Interviewer: How does a nanobody hold a largely helical site where acidic side chains sit beside nonpolar patches and exposed backbone? That is the problem posed by this bacterial DUF3349 domain-containing protein.

The target sequence is: MDNQLSPLDKELYRRIDEVLHYLWDPIGVAGMPGARDEYDAYLPQVFSLLKAGAGADEIADCLTEISTQAIGLGNNQERDRQIAELLLEWKAQISEP

The starting nanobody is: QVQLVESGGGLVQAGGSLRLSCAASGFTDSIDRAHWYRQAPGKEREWVAAIRIKGGSAHYADSVKGRFTISRDNAKNTVYLQMNSLKPEDTAVYYCNVLTKNSNGYAIAYWGQGTQVTVSS

A model of the two together, with the target as the first chain:
């Protein structure tokens, strides 16, 4: 997958990875060096939403579904909305000339 | 078909030990990692430990680090949680969680039904 991505797509993927680990982090593993890949399994679906032009609501709903169903922790829609907006801001910054 | 069955819970005095097992069956996709979670009455579920099935690296919540050990036996398709130096605050239902990936590379999670651990003071 990664060897088929453009340089801009690779950068977006890296920013999603950093945001999910350091800022979203519903499990609380940020700063654990051995847990750096804890959220790697969710990167493809978040990336696909951003590439498809999803808005903040759709991205936030994805994050909420992951945290409540796949991770099995409590709902925090305010966090997930803030993270979705940050991801969109990164996408916009990466796309600027 | 796909099943996760936890076992090994019970009643134990503070300072004691228990070993939980999570037996996985019926999976056609490879298991990427497993977790133990716990939920005390009236509280939200919290993460306890994780292990990557390939390589066996493990990570723990601060509240259990040094007392609990997650491990796996790939030949038996089973994940374990060794719990030592148990405290009354460890009382909870413990759940096994297993993560696989579907054909699109998206994560799919499976949950067991849980096993009760009760630590008396």
């Amino acid at each position: 997958m990664d060897n088929q991505l453009s340089p801009l797509d690779k950068e977006l993927y890296r920013r999603i990875d950093e945001v999910l680990h350091y800022l979203w982090d519903p499990i609380g593993v940020a700063g654990m060096p051995g847990a750096r890949d804890e959220y790697d399994a969710y990167l493809p679906q978040v990336f696909s939403l951003l590439k498809a032009g999803a808005g903040a609501d759709e991205i936030a709903d994805c994050l909420t579904e992951i945290s409540t169903q796949a991770i099995g922790l409590g709902n925090n829609q305010e966090r997930d909305r803030q993270i979705a907006e940050l991801l969109l801001e990164w996408k916009a910054q990466i796309s600027e000339p | 078909q796909v099943q996760l069955v936890e076992s090994g819970g019970g009643l134990v005095q503070a300072g004691g030990s228990l070993r939980l097992s999570c037996a996985a069956s019926g999976f056609t996709d490879s298991i990427d990692r497993a977790h133990w979670y716990r939920q005390a009455p009236g509280k939200e579920r919290e993460w306890v430990a994780a292990i990557r099935i390939k390589g066996g690296s493990a990570h723990y919540a601060d509240s259990v680090k040094g007392r609990f050990t997650i491990s796996r036996d790939n030949a038996k398709n089973t994940v374990y949680l060794q719990m030592n130096s148990l405290k009354p605050e460890d009382t909870a239902v413990y759940y096994c969680n297993v993560l696989t990936k579907n054909s699109n590379g998206y994560a799919i999670a499976y949950w067991g039904q849980g096993t009760q651990v009760t630590v008396s003071s």

Designer: Burying such a surface means replacing the water around its polar groups while fitting its nonpolar ones. All structures and binding effects here are computed rather than measured, and may be mistaken. Numbering runs sequentially along each chain, not by an antibody scheme, and every change is in the binder.

Interviewer: What does A109→L do in CDR3?

Designer: It is predicted to diminish binding sharply. Alanine rests against target A70, and the leucine variant cannot be placed reliably. There may be too little room for a larger side chain.

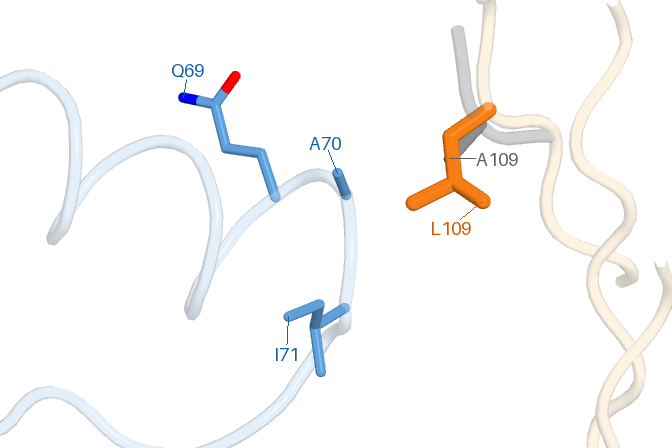
A109→L overlaid on the earlier pose near target Q69, A70 and I71, with the old side chain gray, the new one orange and target residues blue. The close-ups each come from a single predicted structure, whose polar contacts are dashed; the text goes by what most predictions agree on, which may be fewer bonds.

Interviewer: And L99→Y + Y106→N, in the same loop?

Designer: That ranks far worse than the start, our incumbent. Binder L99 meets target Y42, while binder Y106 lies against target P44 and Q45 and hydrogen-bonds to S48. The new arrangement is uncertain, and either change could be responsible.

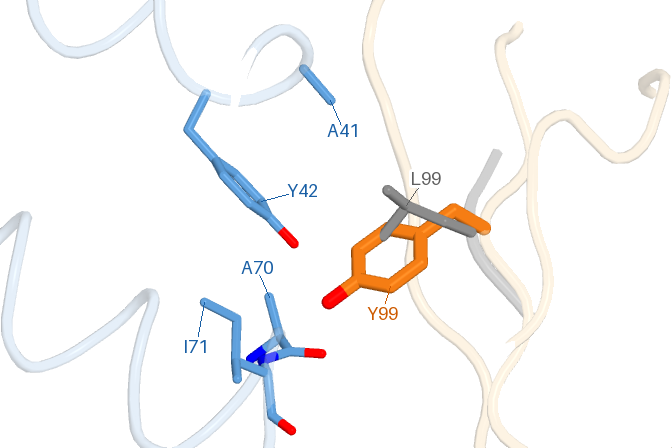
L99→Y overlaid on the earlier pose near target A41, Y42, A70 and I71.

Interviewer: What about Y106→T alone?

Designer: Predicted binding is reduced. No dependable structure emerges, but threonine, despite keeping a hydroxyl, is probably too short to cover target P44 and Q45 and also reach S48.

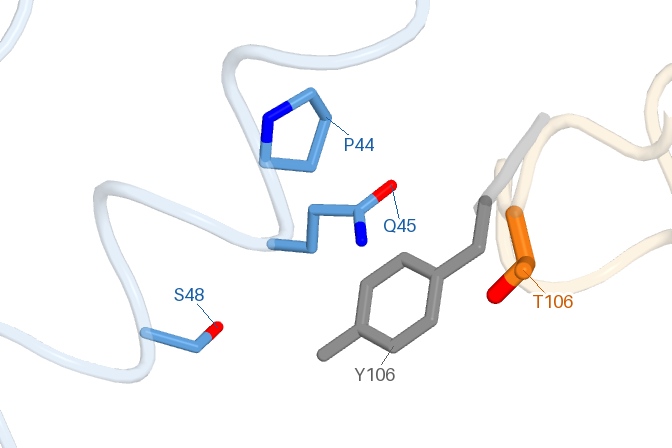
Y106→T beside target P44, Q45 and S48.

Interviewer: How does N97→Q fare, at the base of CDR3?

Designer: It brings a large predicted loss. Asparagine hydrogen-bonds to the backbone of target A70. Glutamine's placement is unresolved, though its extra methylene could push the same amide out of register.

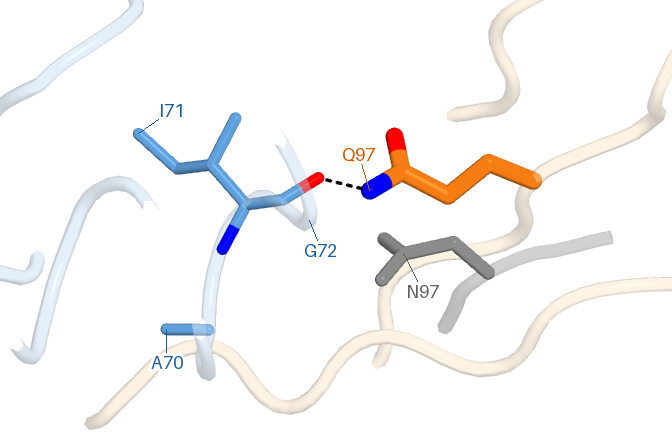
N97→Q beside target A70, I71 and G72.

Interviewer: And G105→R, further along CDR3?

Designer: It is predicted to destabilize the complex greatly. Glycine only grazes target A41 and P44, and the variant has no trustworthy pose. Arginine's bulk or charge may be unwelcome here.

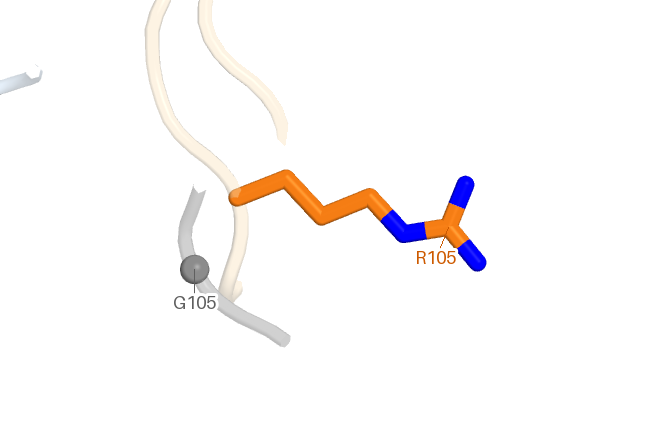
G105→R, with no target residue near enough to draw.

Interviewer: What happens with L99→V + Y106→Q?

Designer: The pair ranks far worse. Valine may fall short of target Y42, and glutamine lacks the ring that lies on target P44 and Q45. The new contacts are unknown, and the effects cannot be separated.

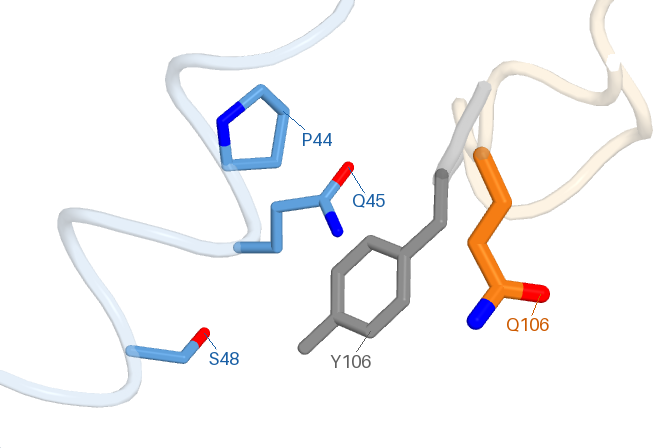
Y106→Q overlaid on the earlier pose near target P44, Q45 and S48.

Interviewer: How about A107→I in CDR3?

Designer: Predicted binding falls steeply. Alanine nestles against target A41 and Y42. The variant's geometry is unclear, but a branched side chain could hold the loop away from that helix.

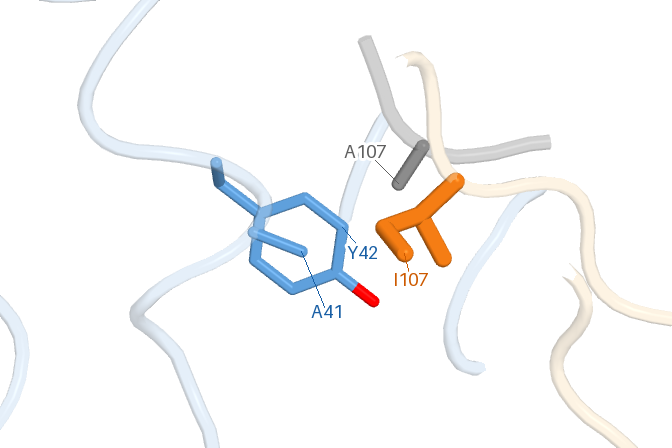
A107→I beside target A41 and Y42.

Interviewer: In CDR1, what comes of D32→Y + R33→P?

Designer: A large predicted loss. Binder D32 has no steady partner, but R33 forms salt bridges with target D37 and E38 and hydrogen-bonds to their backbone. The variant is not reliably placed; proline removes that charge and may also distort the loop.

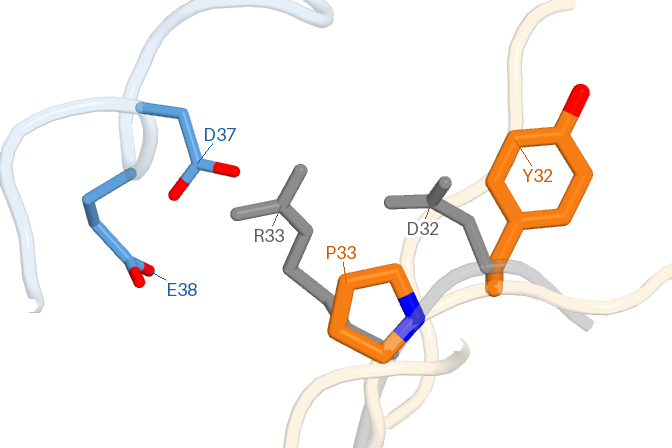
D32→Y + R33→P overlaid on the earlier pose near target D37 and E38.

Interviewer: And R33→Q by itself?

Designer: It ranks far worse, with no clear binding mode. Glutamine can hydrogen-bond but cannot form salt bridges with target D37 and E38, suggesting that arginine's charge, reach or both matter.

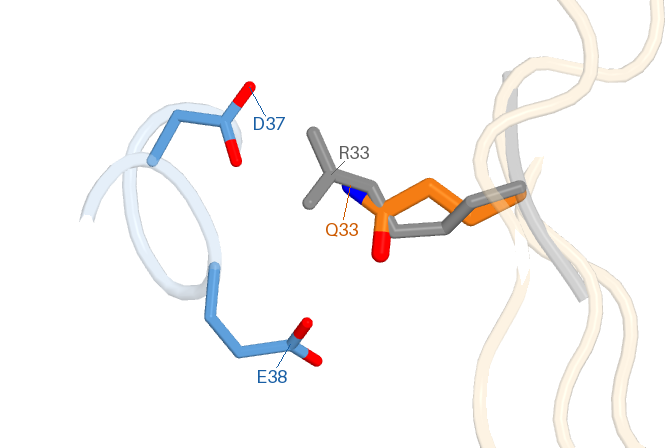
R33→Q overlaid on the earlier pose near target D37 and E38.

Interviewer: What does R33→Y + G105→S give?

Designer: Predicted binding is much reduced, and the structure is uncertain. Tyrosine likewise offers the target's acidic pair no positive charge. That could suffice, though serine's effect near target P44 is not isolated.

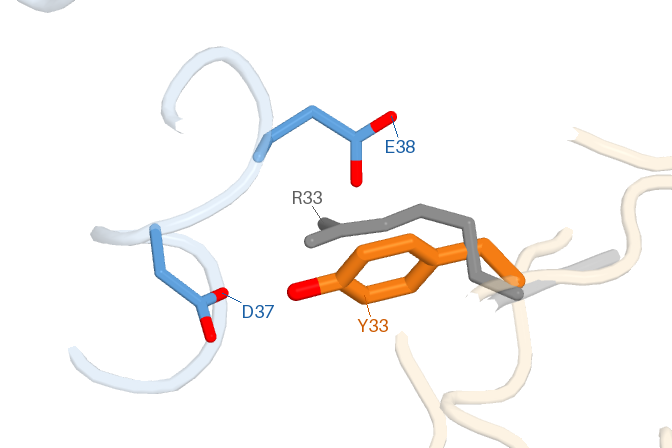
R33→Y overlaid on the earlier pose near target D37 and E38.

Interviewer: Suppose the step is R33→K + N97→H + K101→H + Y106→W?

Designer: That is predicted to destabilize the complex severely. Lysine keeps the charge but lacks arginine's broad hydrogen-bonding group. The other changes replace residues touching target A70, A41 and the P44 patch. Without a credible pose, none can be singled out.

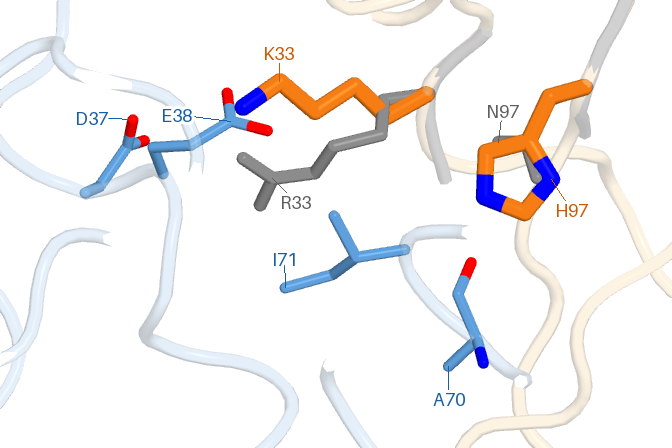
R33→K + N97→H overlaid on the earlier pose near target D37, E38, A70 and I71.

Interviewer: And N97→I?

Designer: It ranks far worse, so the start remains the incumbent. Its position is unresolved, but isoleucine's side chain cannot hydrogen-bond to target A70. Together with glutamine's result, this suggests that both polarity and length count.

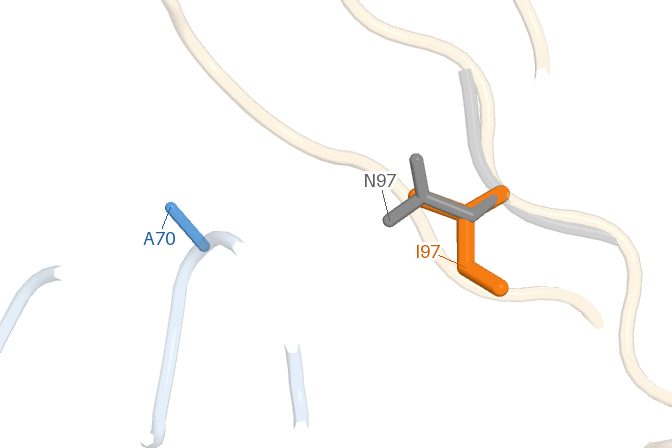
N97→I overlaid on the earlier pose near target A70.

Interviewer: What about N104→R + G105→N in CDR3?

Designer: This is a predicted gain, and both changes carry forward. Binder position 104 has no steady contact before or after, while N105 settles against target P44, which glycine only brushes. Asparagine may fit at 105 where arginine does not, although R104 could contribute through longer-range attraction.

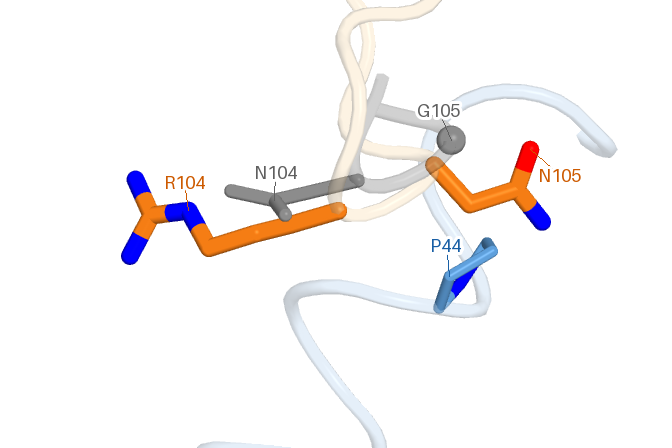
N104→R + G105→N beside target P44.

Interviewer: On that incumbent, what does K101→L do in CDR3?

Designer: It is predicted to boost binding, and it is kept. Both side chains lean on target A41, so the contacts alone do not explain it. Leucine plausibly covers that methyl group without the cost of partly burying a charge.

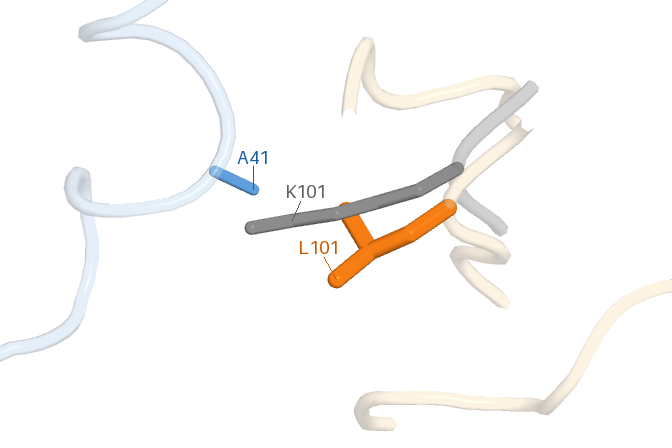
K101→L beside target A41.

Interviewer: How does D29→S + D32→Y + G55→D + S57→G fare, across CDR1 and CDR2?

Designer: It ranks better and becomes the incumbent. Binder Y32 now reaches target A41, while the other three positions still lack steady contacts. Elsewhere, binder R33 gains packing against target D37, and binder A107 gains a backbone-to-backbone hydrogen bond with target A41. The ring may help enclose that alanine, but the credit belongs to the set. Its presence here also points to proline as the likelier problem in D32→Y + R33→P.

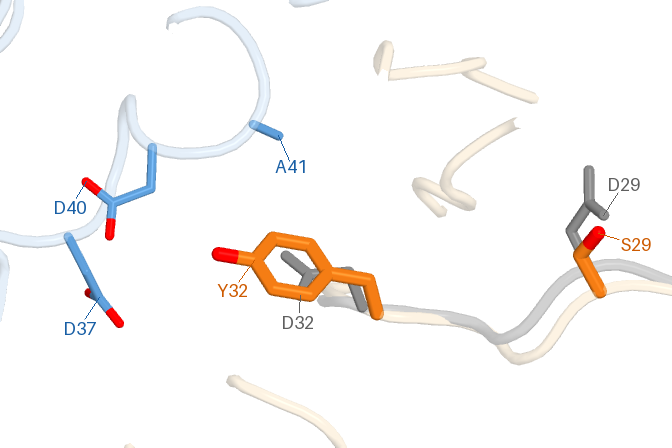
D29→S + D32→Y with target D37, D40 and A41.

Interviewer: And L99→Y + A107→L?

Designer: Predicted binding drops heavily, with no convincing pose. In the incumbent, L99 only skims target Y42 and A70, while binder A107 fits against target A41 and Y42. Enlarging both may crowd the interface and break the new backbone hydrogen bond.

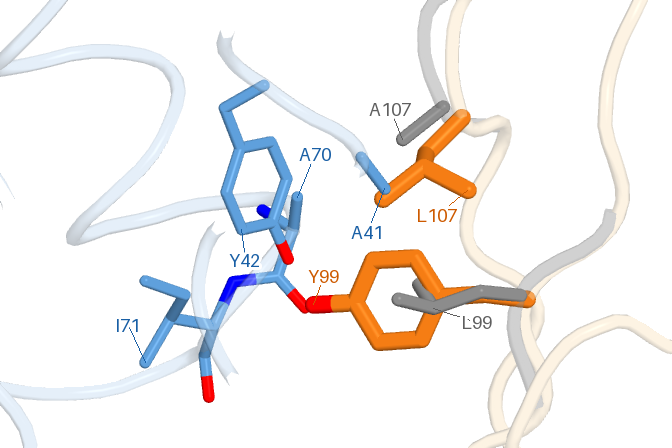
L99→Y + A107→L overlaid on the earlier pose near target A41, Y42, A70 and I71.

Interviewer: What of R52→K + H59→D + Y106→S + A109→S, spanning CDR2 and CDR3?

Designer: It ranks far worse. Binder K52 keeps the salt bridge to target D37, trading packing there for a hydrogen bond to target G34's backbone. Binder D59 still touches that glycine but loses histidine's hydrogen bond to it and the contact with target A35.

Binder S106 loses the bond to target S48 and scarcely meets the helix. Binder S109 leaves target A70 and only grazes Q69, and binder N97 loses its backbone partner too. The cost probably reflects loosening in several places.

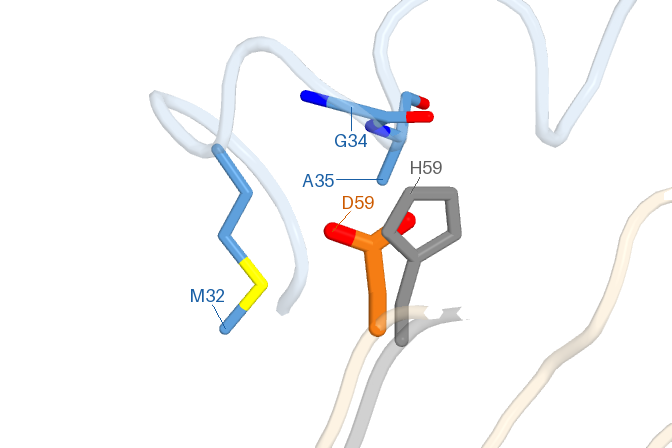
H59→D beside target M32, G34 and A35.

Interviewer: And H59→F + L101→V?

Designer: Predicted binding is essentially unchanged, so the incumbent stays. Phenylalanine gives up the hydrogen bond to target G34 but extends its packing to M32 and E38. Valine loses steady contact with target A41. Binder H35 gains packing on target E38, while binder R33 loses it on target D37. These gains and losses may cancel.

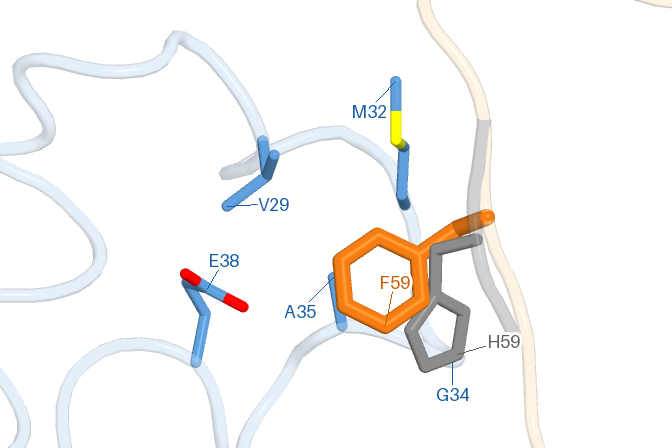
H59→F beside target V29, M32, G34, A35 and E38.

Interviewer: Which design is best overall?

Designer: The one carrying D29→S + D32→Y + G55→D + S57→G + K101→L + N104→R + G105→N. It ranks far better than the start, with moderate confidence in its predicted interface.

Its sequence is: QVQLVESGGGLVQAGGSLRLSCAASGFTSSIYRAHWYRQAPGKEREWVAAIRIKDGGAHYADSVKGRFTISRDNAKNTVYLQMNSLKPEDTAVYYCNVLTLNSRNYAIAYWGQGTQVTVSS

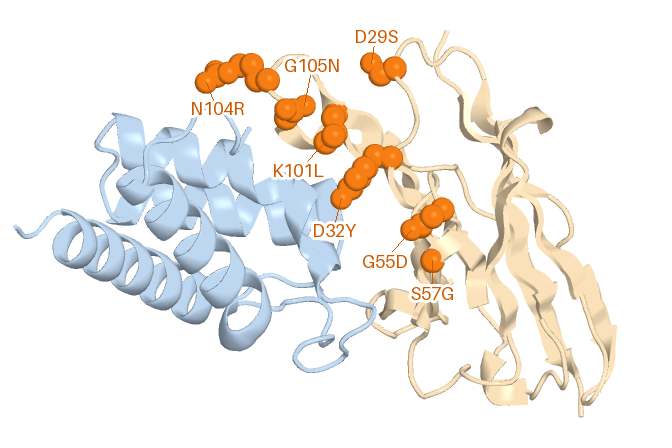
The final complex, with the target pale blue, the binder pale orange and side chains that differ from the start as orange spheres.

Interviewer: So what does this target want from a binder?

Designer: The predictions favor positive charge facing target D37 and E38, supplied by binder R33 and R52, with a hydrogen bond from H35. In CDR3 they favor a short amide at 97, tyrosine at 106, and small alanines at 107 and 109. Around target A41 and P44 they favor added packing from binder L101, Y32 and N105, though only leucine's benefit is isolated.

The binder's framework also takes part, untested by any change: W47 covers target I27 and V29, while binder Y37 and W111 hydrogen-bond to the backbone of target I71 and Q69. Binder position 59 appears to accept either histidine or phenylalanine.

The predictions argue against neutralizing binder R33, lengthening N97 or making it nonpolar, removing the ring at 106, placing arginine at 105, and adding bulk at 107 or 109.